# Reading an antibody interface with a bacterial DUF433 protein

Our target is a bacterial DUF433 domain-containing protein, with this sequence: MNAPQPPVVTSSPDILGGTAVFAGTRVPVQTLMEYLEGGETIDDFLEGFPTVTREQVVAYLHANQQG

Our binder is an antibody Fv, which starts out like this: VH: EVQLVESGGGLVQPGGSLRLSCAASGFTFSGALMNWVRQAPGKGLEWVGEIYSEDDYYTTHYAESVKGRFTISRDDSKNSLYLQMNSLKTEDTAVYYCARLTMFGGGDPDYPEKMSPWGQGTTVTVSS VL: DIVMTQTPLSLSVTPGQPASISCKSSQSLRFADNINTLNWVLQKPGQSPQRLIYEASNRASGVPDRFSGSGSGTDFTLKISRVEAEDVGVYYCMQLLDLTTFGQGTKLEIK

Structure prediction before any mutation:
């Protein structure tokens, strides 16, 4: 029986209709991907979306590299 | 009937503390992202902060103007939202509203979770 | 932070005439499926705010059809096709994408 780890990504009906967001925010994970595809930096993204932490962005990107 | 009722406002001196309450009814409070919004006399609406549901670990966010001085909490068993205000300043004088500020997409219009209610407000005056 | 800019800040309108209020955001408010995280709120004199429009273009329950919202991304408009005396108040746009921020408000008066 293990304590659950906080997820990096959550969804709930009250948050953008269940869209996958960074946990504790309303910011879609897809928004990060769109920023990076457009040539913006992680710092640009974090300045625009202050509810998201660098740790969450790094953890999300790291998890996707394992796939 | 969906309803939000604020209480706890009053007159307080600068540097003082005050705790506001908001009683919710008529919708599933425990699943709702809840907000405090204030309005200084003769001014526009200013977002104060928010608290997420248990599913989002009760995460809170605050406007820069109140960060470190105000704390939002909730008690889902009592359908209640709270605002603890410490180190009050005269610029904190305002009507404080409890609100569910949700972007409701889809769903049956007969369900209360589609509503975005505001309370009637409680007045906080910070003055010597 | 997402900055919301409303124009005009004040309107004086003859009854029966149209009114239009612009709201611009410093960042796109679009999320998945091209839905925009933009609401319009009205505060009538002496009353609490009430939601008029959600998702940029959907009228809340009980809002007359003379109110319409449009726009996407960073540019949004609230229109009243024929202003009535009961429409007096302050109109705010607000974004719900990251934190919550309001426009400055647009005061609508009857002349």
């Amino acid at each position: 029986m293990n304590a659950p780890q906080p997820p990096v990504v959550t969804s709930s009906p009250d948050i953008l209709g269940g869209t996958a967001v960074f946990a504790g925010t309303r910011v879609p994970v897809q928004t990060l991907m769109e920023y990076l595809e457009g040539g913006e930096t992680i710092d640009d993204f974090l300045e625009g979306f202050p509810t998201v932490t660098r740790e969450q962005v790094v953890a999300y990107l790291h998890a996707n590299q394992q796939g | 009937e969906v309803q939000l009722v604020e209480s706890g406002g009053g007159l307080v001196q600068p540097g003082g503390s005050l705790r506001l309450s908001c009683a919710a009814s008529g919708f599933t409070f425990s699943g709702a992202l809840m907000n405090w919004v204030r309005q200084a006399p003769g001014k526009g609406l200013e977002w104060v902060g928010e608290i997420y549901s248990e599913d989002d670990y009760y995460t809170t966010h605050y406007a820069e103007s109140v960060k470190g001085r105000f704390t939002i909490s909730r008690d889902d068993s009592k359908n209640s939202l709270y605002l603890q205000m410490n180190s009050l300043k005269t610029e904190d004088t305002a009507v404080y509203y409890c609100a569910r500020l949700t972007m409701f997409g889809g769903g049956d219009p007969d369900y209360p979770e589609k509503m975005s209610p505001w309370g009637q407000g409680t007045t906080v005056t910070v003055s010597s | 932070d997402i900055v919301m800019t409303q124009t005009p800040l004040s309107l004086s309108v003859t009854p029966g005439q149209p009114a239009s209020i612009s709201c611009k955001s410093s960042q796109s408010l679009r999320f998945a499926d091209n839905i925009n995280t933009l609401n319009w709120v009205l505060q009538k004199p002496g009353q609490s705010p009430q939601r008029l429009i959600y998702e940029a273009s959907n009228r809340a329950s009980g809002v007359p059809d003379r109110f319409s919202g449009s726009g996407s991304g960073t540019d949004f408009t609230l229109k009243i096709s024929r202003v009535e005396a009961e429409d007096v108040g302050v109109y705010y746009c607000m974004q719900l994408l990251d934190l919550t921020t309001f426009g400055q408000g647009t005061k609508l008066e009857i002349k």

We write H: for the antibody's heavy chain and L: for its light chain, while target residues carry no prefix. Numbering runs sequentially along each chain. Every structure and outcome here is a computed prediction, and none comes from an experiment.

The site is mostly loop. In the starting design, two of the target's charges are paired off, D14 with H:R100 and R26 with H:E50. H:Y52 lies against I15, G24 and T25, and H:D56 hydrogen-bonds to T10. The light chain covers a more hydrophobic stretch, with L:F31 on L16, T19 and P28, and L:L97 on F49. We make each mutant from the best design so far and judge it against that design.

## L:A32L

We begin in CDR-L1 with L:A32L, and the modelled interface is essentially unchanged. The alanine has no steady contact with the target, whereas leucine is long enough to reach P28 and Q30. Touching more of the target evidently need not help, and we keep the starting design.

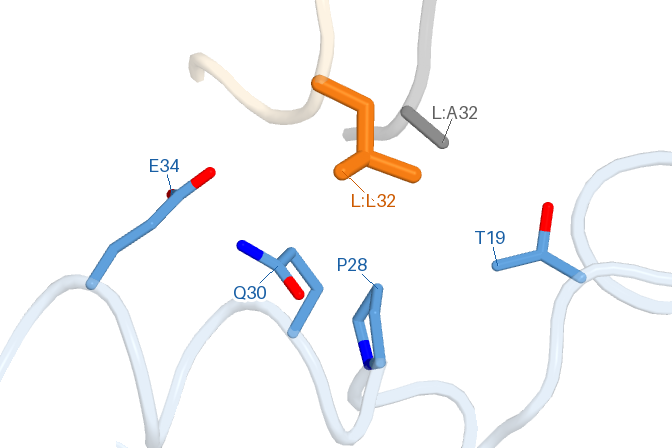
L:A32L near P28 and Q30, with the old side chain gray, the new one orange and target residues blue. Each close-up shows one of several predicted models, with close polar atoms joined by dashes; some don't hold up in repeat predictions, and the text doesn't count them.

## H:D56L and H:Y57L

Placing two leucines in CDR-H2, H:D56L and H:Y57L, is computed to be unfavorable. We give up the aspartate that hydrogen-bonds to T10 and the ring that rests on P7. The mutant cannot be placed reliably on the target, so we cannot say what the leucines do instead. Neither is kept.

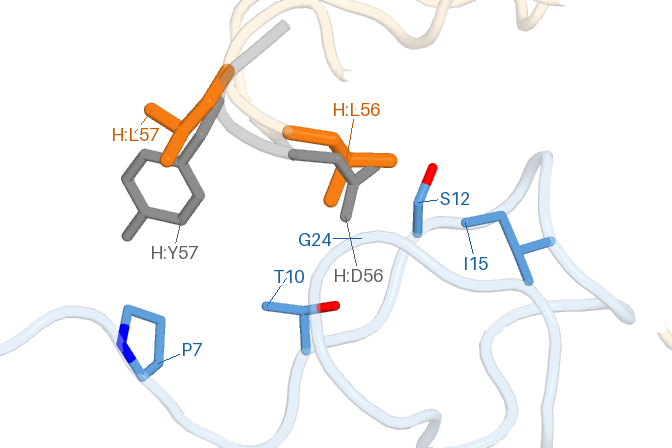
H:D56L and H:Y57L, with target residues P7, T10 and I15.

## H:D56L and H:Y57W

Now we pair H:D56L with H:Y57W, and the modelled interaction is about as strong as at the start. H:L56 trades the T10 hydrogen bond for contact with I15, and H:W57 covers P6 as well as P7. Nearby, H:Y52 loses its bond to the R26 backbone.

This mutant differs from the previous one only at H:57, which suggests that an aromatic face suits these prolines better than leucine does. With no net gain, the starting design stays.

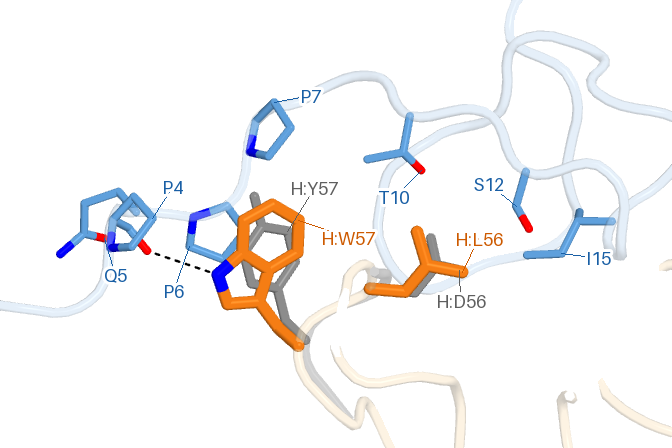
H:D56L and H:Y57W, with target residues P6, P7, T10 and I15.

## H:L33I and H:Y52F

With H:L33I in CDR-H1 and H:Y52F in CDR-H2, the modelled interface improves greatly. H:33 keeps its backbone hydrogen bond to D14, while its packing moves from R26 to D14 and I15. Without the hydroxyl, H:52 no longer bonds to the R26 backbone, and the ring leaves I15 to lie along G24, T25 and R26. H:D56 settles against T10 and G24 and bonds to the G24 backbone, although CDR-L3 loses hydrogen bonds to R26.

A closer heavy-chain fit plausibly outweighs the lost bonds, but we cannot divide the credit between the mutations. Both go forward.

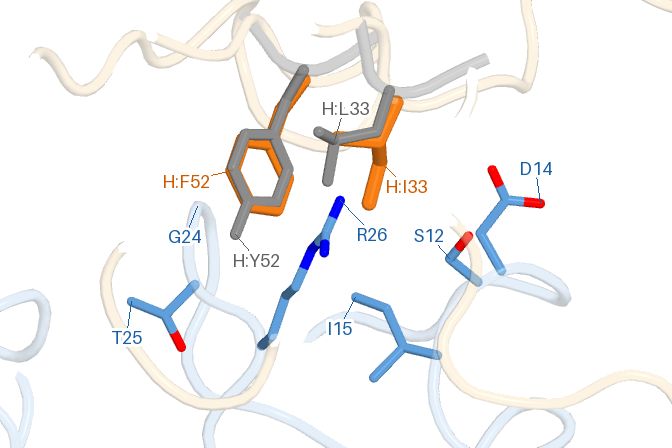
H:Y52F and H:L33I, with target residues D14, I15, G24, T25 and R26.

## L:A32P and L:D98S

On the light chain, L:A32P with L:D98S is predicted to stabilize the complex. The alanine only grazes Q30 and E34, while proline rests on P28 and Q30 and may stiffen CDR-L1. Its neighbor L:F31 gains I15, though H:M103 loses L16.

In CDR-L3, serine gives up the aspartate's hydrogen bonds to T51 and merely brushes G48, F49 and P50, so the contacts there do not explain the gain. We carry the pair forward without knowing which mutation matters more.

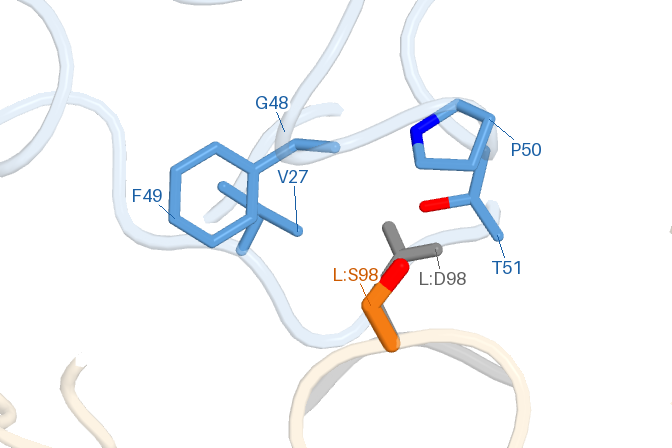
L:D98S, with target residues G48, F49, P50 and T51.

## H:D56Y and L:P32Y

Next come H:D56Y and L:P32Y, which are expected to reduce affinity sharply. H:Y56 reaches V9, I15 and G24, but lacks the aspartate's hydrogen bonds to T10 and the G24 backbone. L:Y32 keeps Q30 and loses P28, and the salt bridge from L:R30 to E34 disappears. Either ring may be too bulky for its place, and we keep neither.

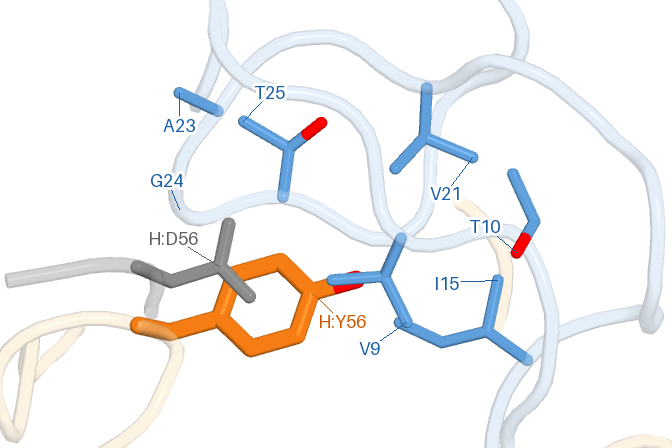
H:D56Y, with target residues V9, T10, I15 and G24.

## H:F52L and L:L96V

When we combine H:F52L with L:L96V, the modelled interaction gets much weaker. In the best design so far, H:F52 spans G24 and T25, and leucine reaches only G24. L:96 exchanges packing against R26 for a backbone hydrogen bond to it. Meanwhile H:T102 and H:M103 in CDR-H3 lose contacts with D14, so the disturbance seems to spread beyond the mutated loops. We set this mutant aside.

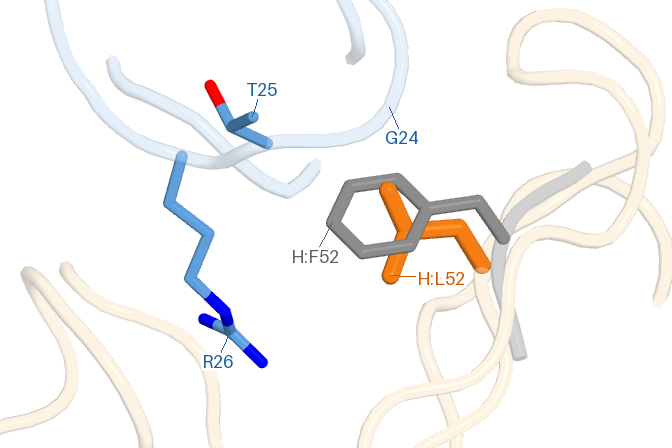
H:F52L, with target residues G24, T25 and R26.

## H:F52S and H:G105Y

The mutant carrying H:F52S and H:G105Y is computed to be highly unfavorable. Serine makes no lasting contact where the ring covers G24 and T25, and H:I33 and H:D56 lose packing against R26 and G24, respectively. In CDR-H3, tyrosine reaches L16 where glycine has no steady partner. That added contact apparently cannot cover the losses, and the pair is dropped.

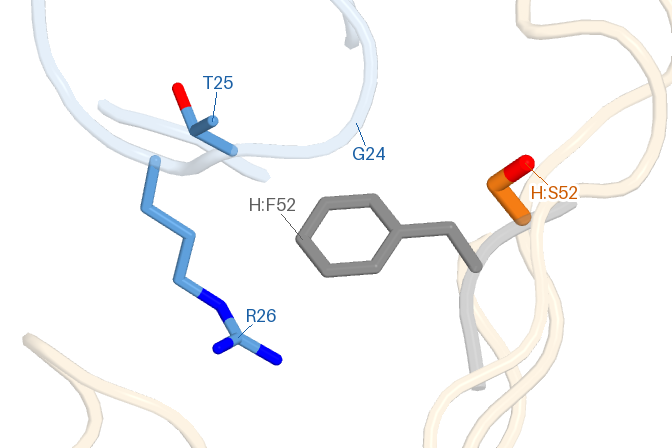
H:F52S beside the target's G24, T25 and R26.

## H:F52M and L:L96Y

With H:F52M and L:L96Y, the modelled interface deteriorates severely. Methionine still touches G24 and T25, and L:96 swaps its packing on R26 for a backbone hydrogen bond, so the local contacts explain little. Further off, H:L101 and H:M103 lose their backbone bonds to R26 and D14. Perhaps a flexible chain supports the neighboring loops less well than a ring, though the tyrosine may also contribute. Neither goes forward.

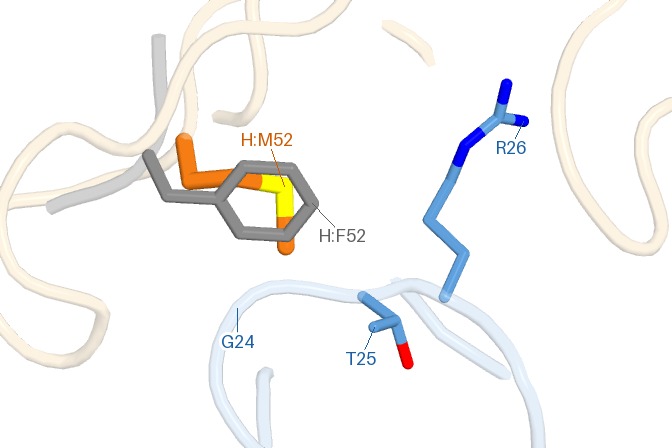
H:F52M and the target segment from G24 to R26.

## H:D56R and L:L97P

Together, H:D56R and L:L97P are predicted to destabilize the complex substantially. The short aspartate bonds to T10 and the G24 backbone, while the long, positive arginine only skims S12 and I15. Proline retains the leucine's contact with F49, but CDR-L1 loses contacts with G48, I15 and T19. The missing aspartate bonds are a plausible part of the cost, and we keep the design we have.

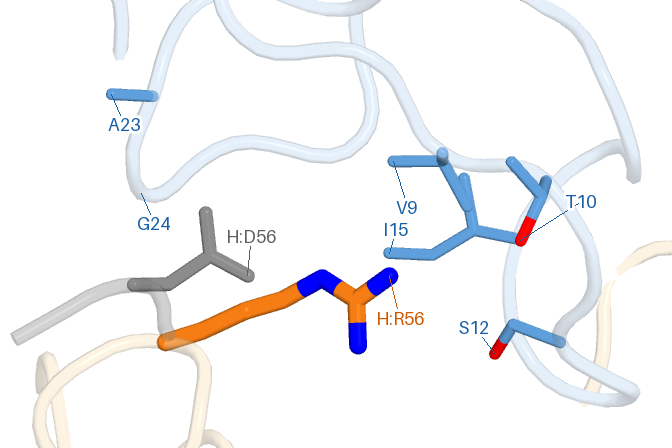
H:D56R, with target residues T10, S12, I15 and G24.

## H:F52V

On its own, H:F52V makes the modelled interaction much weaker. Valine hardly reaches G24 and leaves T25 altogether. H:I33 also loses I15, H:H61 loses its bond to the G24 backbone, and H:T102 comes away from D14. Here we can assign the effect to one position, and we can infer that the phenylalanine helps seat several parts of the heavy chain. It stays.

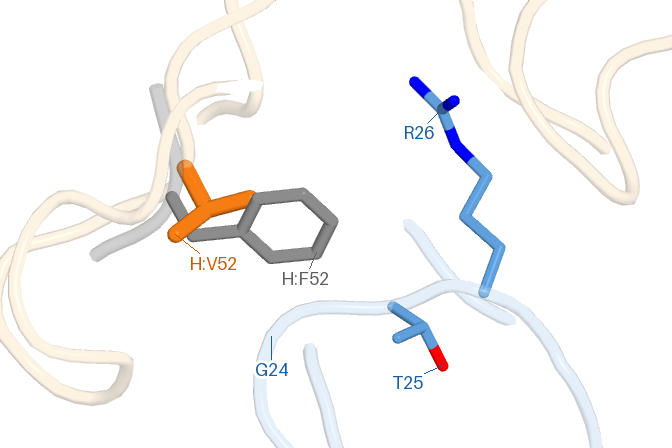
H:F52V, with target residues G24, T25 and R26.

## H:E113Y and L:Q27E

We turn to H:E113Y with L:Q27E, a pair expected to reduce affinity greatly. H:E113 has no steady contact, and its replacement just grazes R26. At L:27, glutamate cannot donate a hydrogen bond as glutamine can, and it exchanges the G48 backbone for Y35 as its bonding partner, lying against Y35, G48 and F49.

The whole antibody shifts on the target, and H:I33 loses D14 and I15. That displacement probably outweighs the new contacts, and both mutations are discarded.

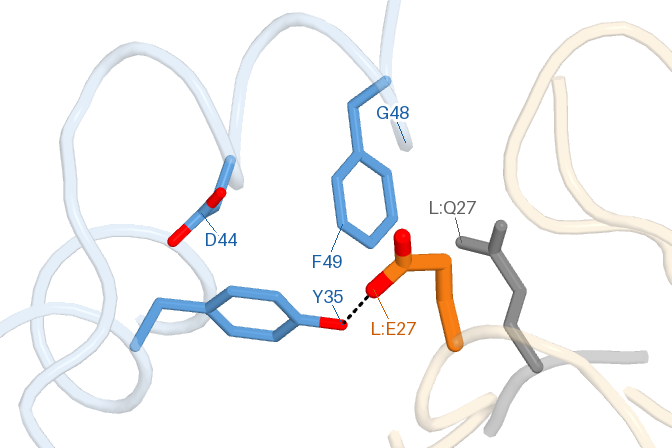
L:Q27E, with target residues Y35, G48 and F49.

## H:F52Q and H:D55F

Back in CDR-H2, H:F52Q with H:D55F is computed to be strongly unfavorable. Glutamine touches G24 and bonds to its backbone, but it gives up T25, and H:H61 loses its own bond to G24. H:F55 finds P13, where the aspartate only brushes T10. These new contacts seem a poor exchange for the ring at H:52, so we leave them behind.

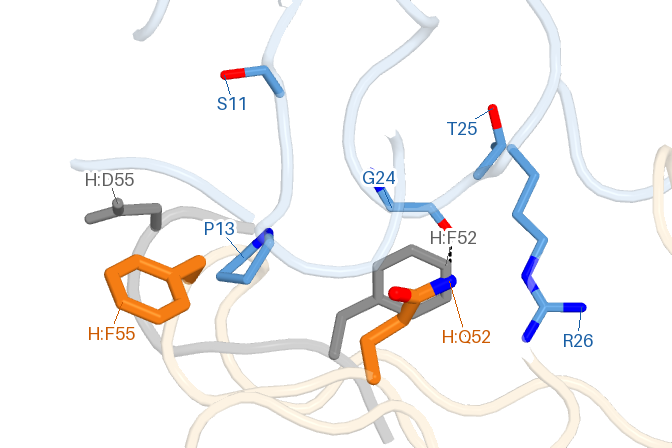
H:F52Q and H:D55F, with target residues P13, G24 and T25.

## H:F52W and H:Y111A

If we introduce H:F52W and H:Y111A, the modelled interface deteriorates markedly. Tryptophan covers G24 and T25 and adds R26, yet H:I33 loses its backbone bond to D14 and its packing against I15 and R26. The larger ring may crowd that neighbor out. H:111 has no steady target contact in either form, though truncating it could affect the shape of CDR-H3. We keep neither mutation.

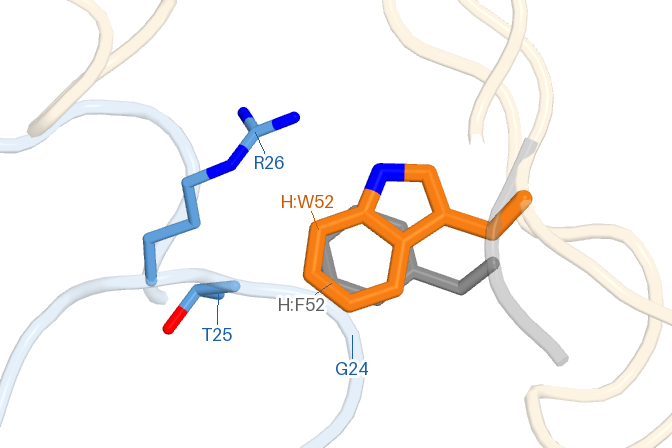
H:F52W beside the target's G24, T25 and R26.

## L:L97R

The single mutation L:L97R in CDR-L3 is expected to enhance affinity. Arginine preserves the leucine's contact with F49 and adds hydrogen bonds to Y35 and the G48 backbone, taking over at G48 from L:Q27. L:F31 moves from I15 to F49, L:P32 gains E34, and H:M103 regains L16.

The likely reason is that arginine offers both things this patch can use: a long stem for the aromatic surface and a tip that donates hydrogen bonds. This becomes the best design so far.

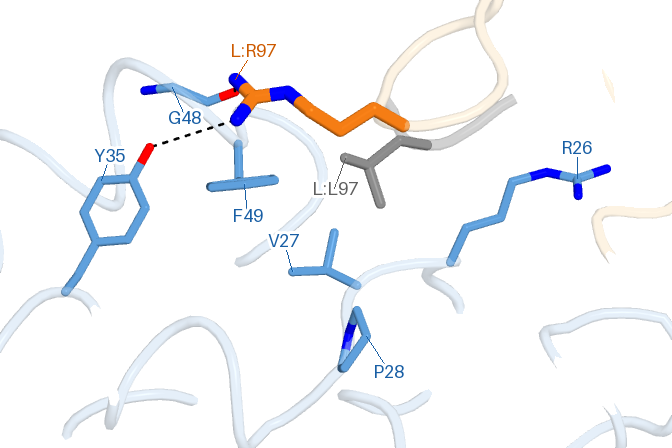
L:L97R, with target residues Y35, G48 and F49.

## H:A32L and H:F52R

Adding H:A32L and H:F52R is predicted to destabilize the complex severely. The alanine, in CDR-H1, makes only glancing contact with D14, whereas the phenylalanine covers G24 and T25. No dependable binding arrangement emerges, so we have no new contacts to read. Losing the ring is a reasonable suspect, given H:F52V, and the mutant is dropped.

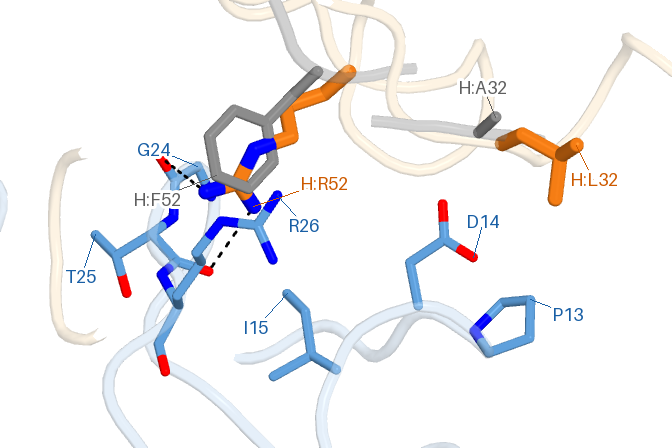
H:F52R and H:A32L, with target residues D14, G24, T25 and R26.

## H:A32R and H:E50A

With H:A32R and H:E50A, the modelled interaction gets far weaker. Arginine reaches P13 from a position that otherwise just grazes D14, but alanine at H:50 abolishes the salt bridge to R26. H:I33 also loses packing against D14 and R26, and L:R97 loses its bond to Y35. Depriving R26 of its counter-charge is the likeliest cause, although this pair does not isolate it. Neither mutation is retained.

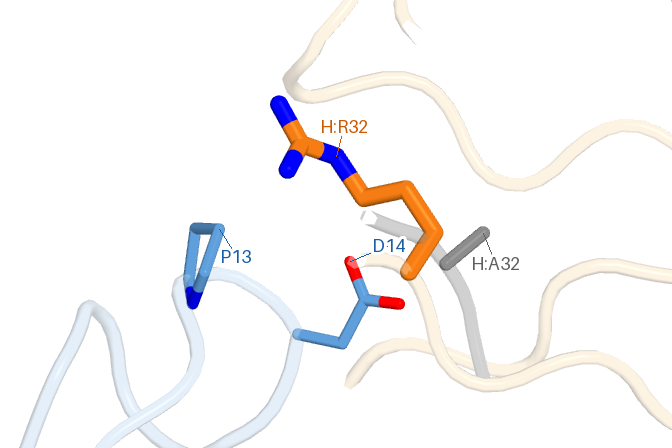
H:A32R, with target residues P13 and D14.

## H:F52N and L:P32S

The combination of H:F52N and L:P32S is computed to be very unfavorable. Small polar side chains replace the ring on G24 and T25 and the proline on P28, Q30 and E34. Lost packing on both chains would account for that, but the mutant's placement is too uncertain to show it. We do not carry it forward.

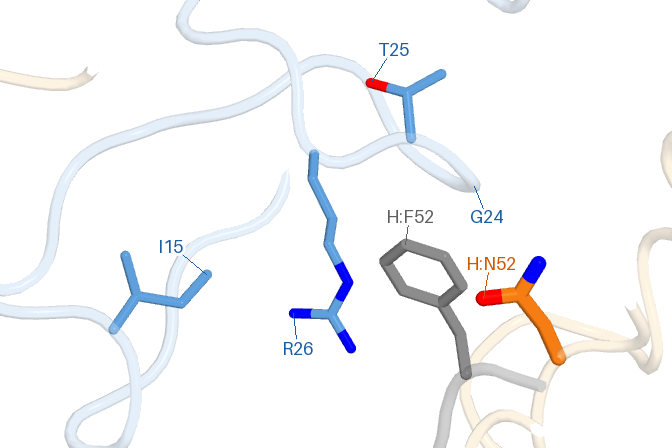
H:F52N, with target residues I15, G24, T25 and R26.

## What this target wants from a binder

The best design overall carries H:L33I, H:Y52F, L:A32P, L:L97R and L:D98S. Its interface is confidently modelled and is predicted to be far better than the one we start with.

Here is its sequence: VH: EVQLVESGGGLVQPGGSLRLSCAASGFTFSGAIMNWVRQAPGKGLEWVGEIFSEDDYYTTHYAESVKGRFTISRDDSKNSLYLQMNSLKTEDTAVYYCARLTMFGGGDPDYPEKMSPWGQGTTVTVSS VL: DIVMTQTPLSLSVTPGQPASISCKSSQSLRFPDNINTLNWVLQKPGQSPQRLIYEASNRASGVPDRFSGSGSGTDFTLKISRVEAEDVGVYYCMQLRSLTTFGQGTKLEIK

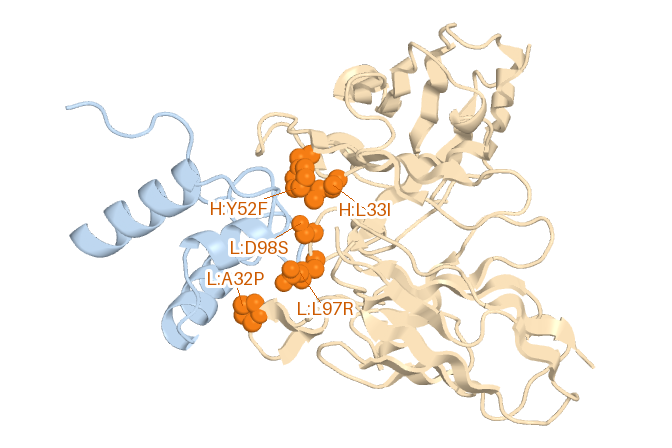
The whole final complex, with the target pale blue, the binder pale orange and the side chains that differ from the start as orange spheres.

On the heavy chain, the predictions favor phenylalanine at H:52 against G24 and T25, together with isoleucine at H:33 against D14, I15 and R26. Around them, the favored designs keep H:E50 opposite R26, H:R100 opposite D14, and the backbone bonds from CDR-H3 to those same target residues. They also keep a short hydrogen-bonding aspartate at H:56 and an aromatic ring at H:57, although leucine at H:56 is tolerated beside tryptophan in the starting design.

On the light chain, the predictions favor arginine at L:97, where it serves F49, Y35 and G48 at once. Proline at L:32 and serine at L:98 are favored as a pair, while L:F31 covers the hydrophobic L16, P28 and F49.

Above all, the predictions argue against replacing H:F52. Every mutant that does so fares far worse, although only valine is tested alone. Paired mutations also caution against removing the charge at H:50, putting tyrosine or arginine at H:56, and gaining contacts at the rim at the expense of the heavy chain's fit around D14, G24 and R26.